Client: The target is a J domain-containing protein from Myxococcia, possibly just one domain: MTAESNEFVKRVAGWLQVLDHIDYYQLLQVDPRASLGQIREAYHRQSKLFHPDRYFHLADDKLKKAIYRISKRVTEAYVTLRDPRKRQFYDKQLVESERRLLRYTEQSEQQDKEEKKQQKAKTEKGRQLYQQGMQEMKRKNFVAAERTFKMAMAYEPDNELFKQLAEEAGRNIKTDYRIK

The starting nanobody is: QVQLVESGGGLVQAGGSLRLSCAASGRTGRLLLMGWFRQAQGKEREFVATIVLPKGSTYYTNSVKGRFTISRDDATNTVYLQMNSLKPEDTAIYYCAASVLGPLLYYDEESKYDYWGQGTQVTVSS

Backbone model:
Amino acid sequence: MTAESNEFVKRVAGWLQVLDHIDYYQLLQVDPRASLGQIREAYHRQSKLFHPDRYFHLADDKLKKAIYRISKRVTEAYVTLRDPRKRQFYDKQLVESERRLLRYTEQSEQQDKEEKKQQKAKTEKGRQLYQQGMQEMKRKNFVAAERTFKMAMAYEPDNELFKQLAEEAGRNIKTDYRIK
Amino acid sequence: QVQLVESGGGLVQAGGSLRLSCAASGRTGRLLLMGWFRQAQGKEREFVATIVLPKGSTYYTNSVKGRFTISRDDATNTVYLQMNSLKPEDTAIYYCAASVLGPLLYYDEESKYDYWGQGTQVTVSS
Repeated sequence: MTAESNEFVKRVAGWLQVLDHIDYYQLLQVDPRASLGQIREAYHRQSKLFHPDRYFHLADDKLKKAIYRISKRVTEAYVTLRDPRKRQFYDKQLVESERRLLRYTEQSEQQDKEEKKQQKAKTEKGRQLYQQGMQEMKRKNFVAAERTFKMAMAYEPDNELFKQLAEEAGRNIKTDYRIK
Repeated sequence: QVQLVESGGGLVQAGGSLRLSCAASGRTGRLLLMGWFRQAQGKEREFVATIVLPKGSTYYTNSVKGRFTISRDDATNTVYLQMNSLKPEDTAIYYCAASVLGPLLYYDEESKYDYWGQGTQVTVSS
């Protein structure tokens, strides 16, 4: 085994030790405020280091699987960070989870949306009525929206958000009534 | 923004022991490495030991293997260097250092460490 091959094996082992404990910016070796161009350059650099074609000749199947796993995570990081919407969510997830959630998935984004709906309301009926009222507001059905939020207040009397939403819907009814 | 504060240095006779401590404070959640470098008078600062914080893997320079042990207490963000069988050539200022980026392959290169303590003197008399 050459000194260069031994050093490469040590590099792979080092990355494996931390792969599940680092964020995408640490994996790509860039500052979290890096531009898209900087992220793209870092992706190409890291991708070349761990490209499957550079190690297909190795006899050790466990080493090949390790390199492939790192390569996949490098691609995952780039696909996430090059998309501004996913990057914005990912950066927020890092802060809000205190770095417990280091990977982006569409499922984690959907779970966050569901949890934020629950923060708007404490009861199942309150959550249903909140969502119904917000859709009615979006469709400008302000009479229905006010009624829906007042019903939500009945299920959650201490929920100040429902009170504010009912008042907002009511103000819009009076404006609409005057036009007619 | 991480601050590192060393303690535990002092004067000891050859063959004795000392335990250095390094407490990290501030935004420590991204730290990957914490370790120790030392600088003897008139010499360049050299790597001593480091610990990979996620998994606890440890690395040592050859001259201290078997004599020095690095360990950590995650609850207090503190890293320790237990130094046994001390020799006069271990006399130096010992610096705590920490890194957020790595790469972990270059754990013995001081340029890869982002944060540094002020240092603590260790003097080993013959």

How does it sit?

Consultant: All structures and outcomes here are predictions, not measurements. Numbering is sequential along each chain, and substitutions are always in the binder. In CDR1, R30 forms a salt bridge with target D23. CDR2 meets target Q17 and H21, while CDR3 runs along the helix bearing target R11, G14 and V18 and hydrogen-bonds to target Q26 and Q29.

Client: The R30→P, P103→M, L105→N mutant binds about as well as the start. True or false?

Consultant: False; predicted binding is far worse, with no reliable placement. Proline cannot keep R30's salt bridge, and asparagine shortens L105's nonpolar reach toward target K10 and R11.

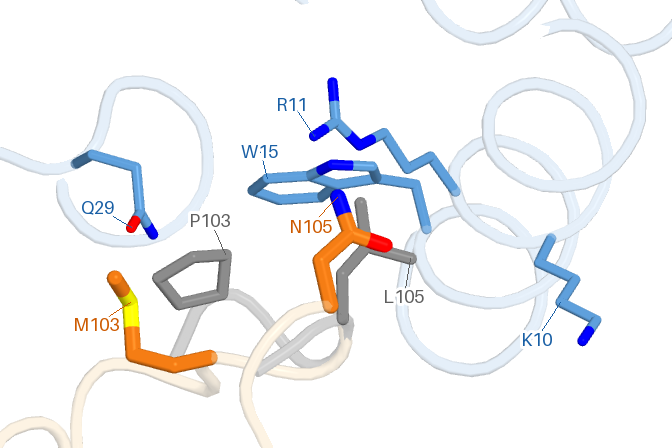
L105→N and P103→M overlaid near target K10, R11, W15 and Q29, with old side chains gray, new ones orange and target residues blue. Throughout, dashed lines are the polar contacts of just the one model drawn; a bond that most other predictions lack is treated as absent in the text.

Client: True or false: R30→D, V52→Q, P54→H and S57→F weaken binding.

Consultant: True; predicted binding falls sharply, and the pose is uncertain. Aspartate may repel target D23, and phenylalanine cannot make S57's hydrogen bond to target Q17.

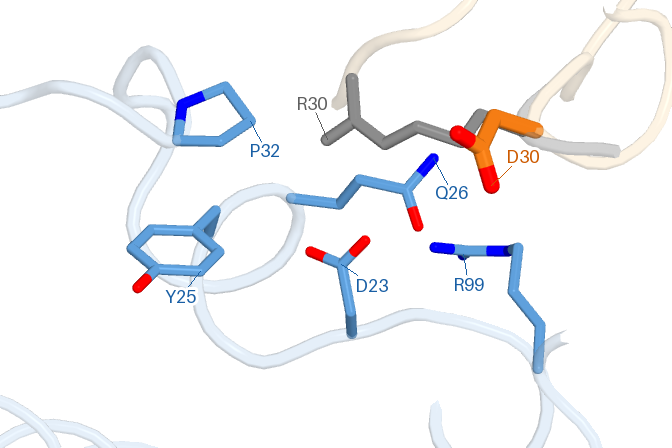
R30→D overlaid near target D23, Q26 and R99.

Client: Do G29→E, K55→R and Y59→T tighten or loosen the modelled complex?

Consultant: They loosen it greatly, leaving no dependable pose. Threonine is probably too short for Y59's hydrogen bond to target Q17, which K55 also touches.

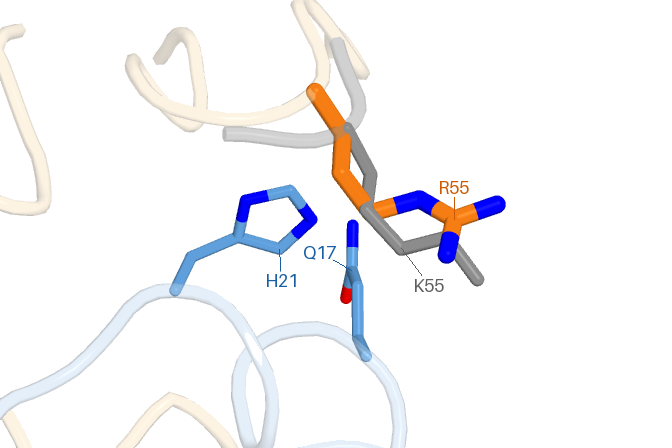
K55→R near target Q17 and H21.

Client: Do R30→M, L104→I, L105→I and Y106→I damage the interface?

Consultant: Yes, predicted binding suffers badly, and the placement is unclear. Methionine lacks the charge for target D23, and isoleucine cannot replace Y106's hydrogen bond to target R11.

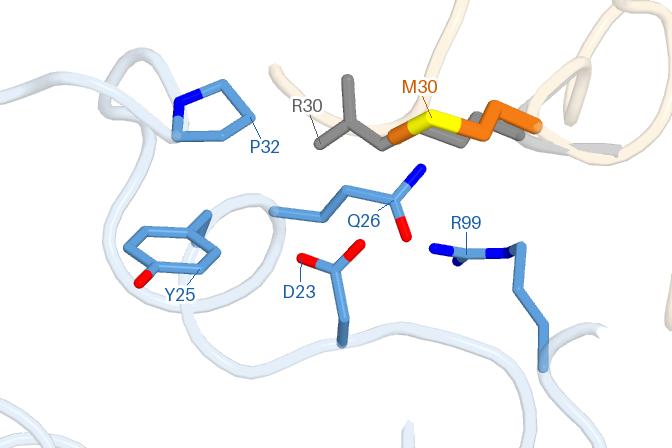
R30→M overlaid near target D23, Q26 and R99.

Client: Is the V52→I, L101→F, G102→S, L104→F mutant a stronger or weaker candidate?

Consultant: Weaker, by prediction. F101 rests against target Q29 and S102 against target W15, but both positions lose their backbone hydrogen bonds to Q29. F104 gives up leucine's contact with target G14 and V18.

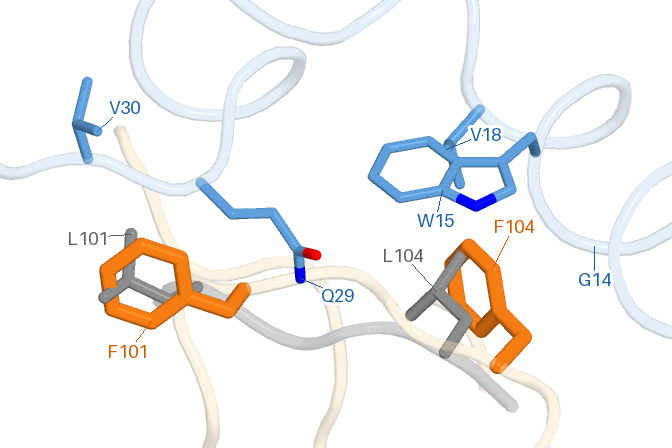
L104→F and L101→F near target G14, W15, V18 and Q29.

Client: Is the binder worse after L101→F, G102→Y and L104→A?

Consultant: No, it is predicted to bind better, becoming the best design so far. F101 lies against target Q26, Q29 and V30. Y102 keeps the backbone bond to Q29, hydrogen-bonds to target Q17, and covers target G14, W15 and V18. Glycine's missing side chain plausibly leaves room for a ring, and the small A104 may make way.

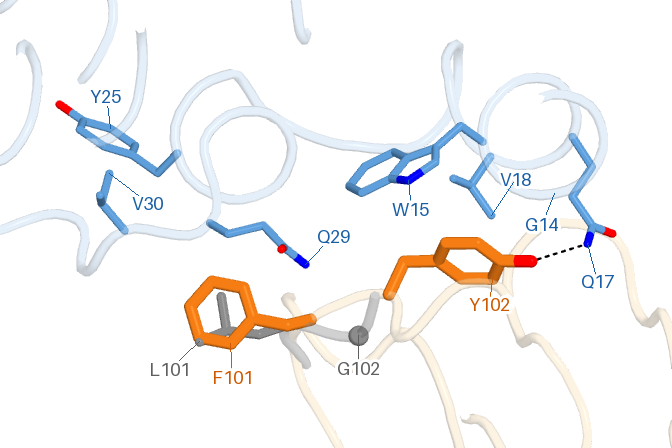
L101→F and G102→Y near target G14, W15, V18, Q29 and V30.

Client: The P54→I, S57→R, Y102→I mutant roughly matches that design. True or false?

Consultant: False; predicted binding is much worse, without a trustworthy pose. Isoleucine probably cannot cover the helix like Y102, and CDR2's contacts with target H21 and Q17 are also at risk.

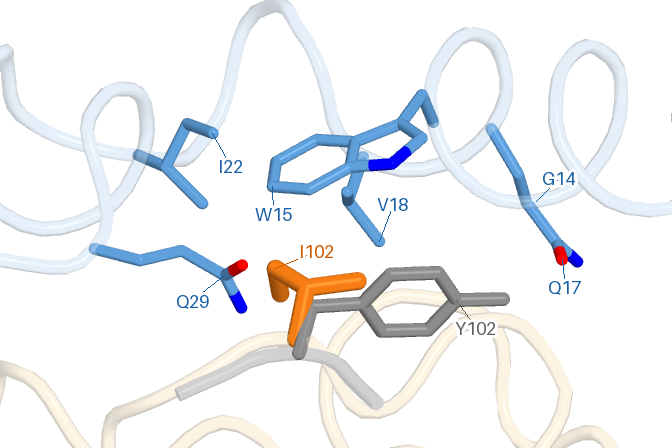
Y102→I near target G14, W15 and V18.

Client: True or false: L32→F, F101→Y and L105→I reduce binding.

Consultant: True, steeply in the prediction, and the pose is unresolved. Larger side chains may crowd target I22 and Q26, where L32 sits, or the site of F101.

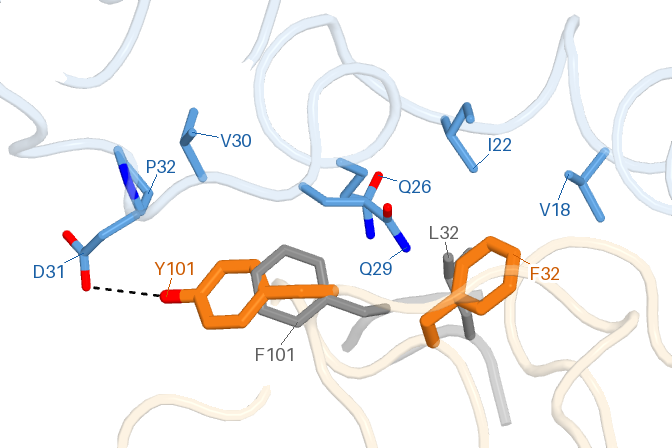
F101→Y and L32→F near target I22, Q26, Q29 and V30.

Client: Do G29→R, V52→I, Y102→S and A104→F tighten or loosen the modelled complex?

Consultant: They loosen it considerably. S102 only grazes target Q29, and F104 does not replace the lost tyrosine's coverage. R29 loses glycine's backbone bond to target R99.

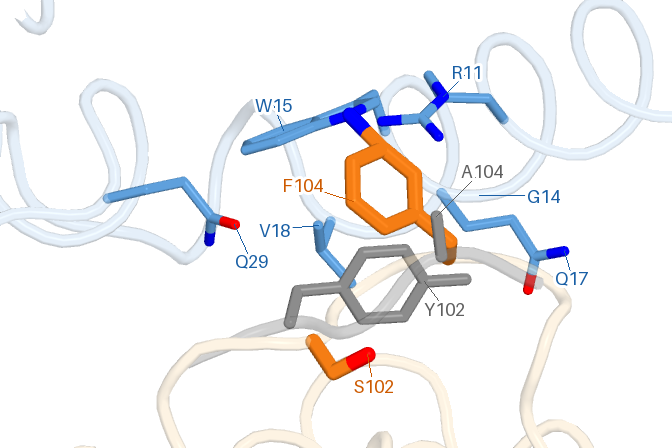
Y102→S and A104→F near target G14, W15 and V18.

Client: Would G29→D and Y102→N harm the interface?

Consultant: Yes, predicted binding suffers heavily. D29 gains a salt bridge with target R99, but N102 makes no lasting contact, suggesting that the ring matters more.

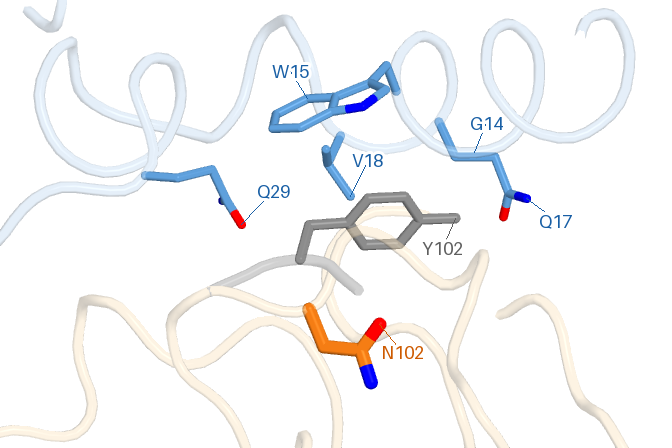
Y102→N near target G14, W15 and V18.

Client: Do V52→I, Y106→H, Y107→E and E110→N make a stronger or weaker candidate?

Consultant: Stronger, the prediction says, so this becomes the best design so far. H106 loses tyrosine's hydrogen bond to target R11, but position 107, previously unengaged, gains one through the backbone. Binder Y102 and P103 now lean on R11, and P103 bonds to target W15. I52 remains marginal and N110 stays clear, so CDR3 resettling may explain the gain.

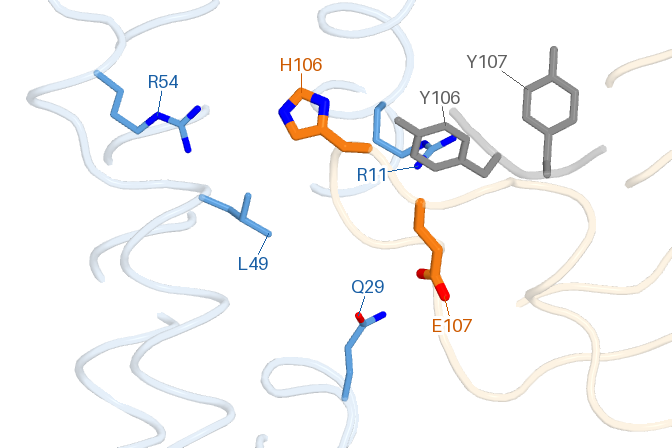
Y106→H and Y107→E overlaid near target R11, L49 and R54.

Client: Is the binder worse after L33→M and E109→P?

Consultant: No, predicted binding improves, making this the best design so far. E109 sat near the like-charged target E7, whereas P109 just brushes target R11. Proline may relieve repulsion or stiffen the loop. Position 33 makes no steady contact either way, though an indirect effect is possible.

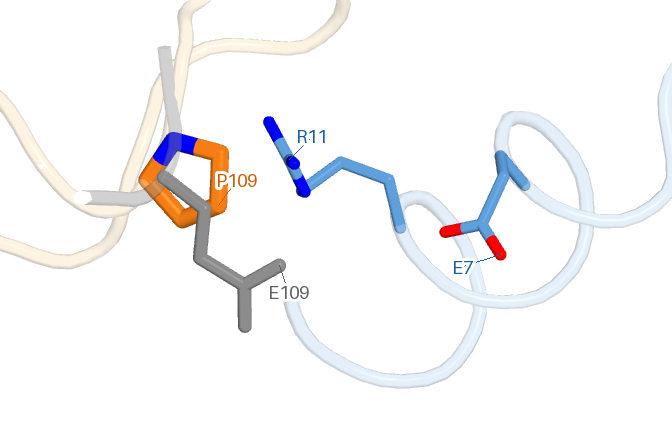
E109→P near target E7 and R11.

Client: The Y102→N, A104→H mutant binds about as well as that one. True or false?

Consultant: False; it is predicted to be far worse, with no credible placement. The ring is gone again, and histidine may crowd target R11, to which A104 now makes a backbone hydrogen bond.

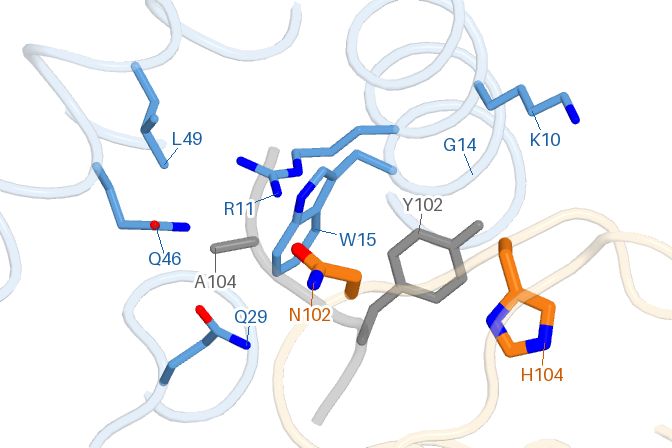
Y102→N and A104→H near target R11, G14 and W15.

Client: True or false: R30→I, F101→I, Y102→D and H106→L weaken binding.

Consultant: True, drastically in the prediction, and the pose is doubtful. They remove the partner for target D23, the rings at 101 and 102, and the histidine now touching target M1 and F8.

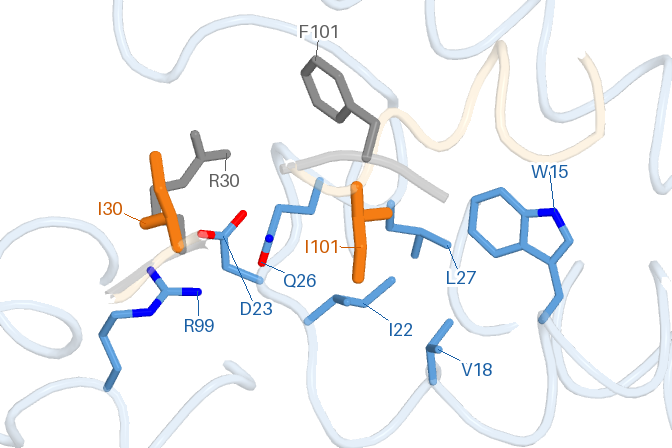
R30→I and F101→I overlaid near target D23, Q26 and R99.

Client: Do Y59→R, V100→I, A104→G and P109→R tighten or loosen the modelled complex?

Consultant: They loosen it markedly. I100 keeps its backbone bond to target Q26, but G104 loses the one to target R11, and neither new arginine engages. Binder Y102 also slips off R11; glycine may leave the loop too flexible.

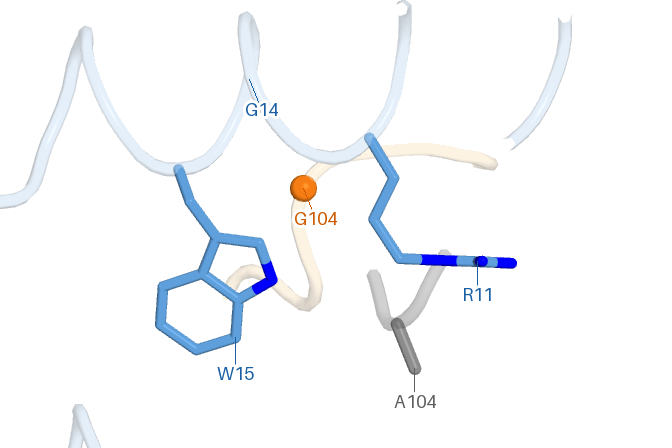
A104→G overlaid near target R11, G14 and W15.

Client: Would F101→P and P109→L damage the interface?

Consultant: Yes, severely by prediction, leaving no convincing pose. Proline removes the ring lying on target Q26, Q29 and V30 and may distort the backbone, while leucine frees position 109.

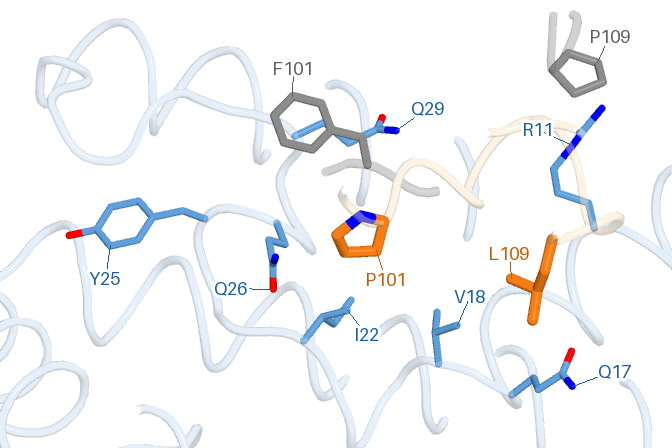
F101→P and P109→L near target R11, Q26 and Q29.

Client: Is the R30→K, V100→F, Y102→F, E107→Q mutant stronger or weaker?

Consultant: Much weaker, as predicted here. Positions 100, 102 and 107 keep their contacts, but K30 loses the salt bridge to target D23 while staying near the positive target R99. Binder G29 also loses its bond to R99. That points toward position 30, without isolating it.

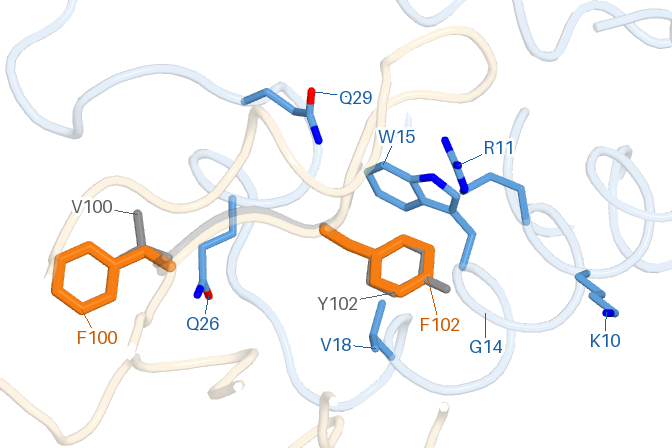
Y102→F and V100→F near target R11, G14, W15, V18 and Q26.

Client: Which design is best overall?

Consultant: The one carrying L33→M, V52→I, L101→F, G102→Y, L104→A, Y106→H, Y107→E, E109→P and E110→N. Its modelled interface is confident, and its predicted binding far exceeds the start's: QVQLVESGGGLVQAGGSLRLSCAASGRTGRLLMMGWFRQAQGKEREFVATIILPKGSTYYTNSVKGRFTISRDDATNTVYLQMNSLKPEDTAIYYCAASVFYPALHEDPNSKYDYWGQGTQVTVSS

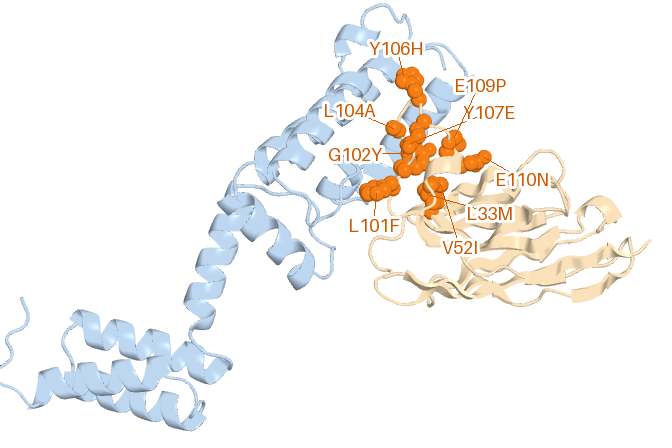
The final complex, with the target pale blue, the binder pale orange and changed side chains as orange spheres.

Client: What does this target want from a binder?

Consultant: The predictions favor aromatic rings in CDR3: F101 against target Q26, Q29 and V30, and Y102 across target R11, G14, W15 and V18. They favor a small A104 and a loop shaped for backbone hydrogen bonds to target R11, W15, Q26 and Q29, with nonpolar L105 reaching target F8, L49 and F50 and H106 beside target M1 and F8. Elsewhere, they favor arginine at 30 for target D23, leucine at 32 for target V18 and I22, and a CDR2 that keeps its hold on target Q17 and H21.

They disfavor replacing R30 or Y102, bulk or glycine at 104, and possibly negative charge at 109. Because substitutions always come in groups, each single-position preference remains an inference.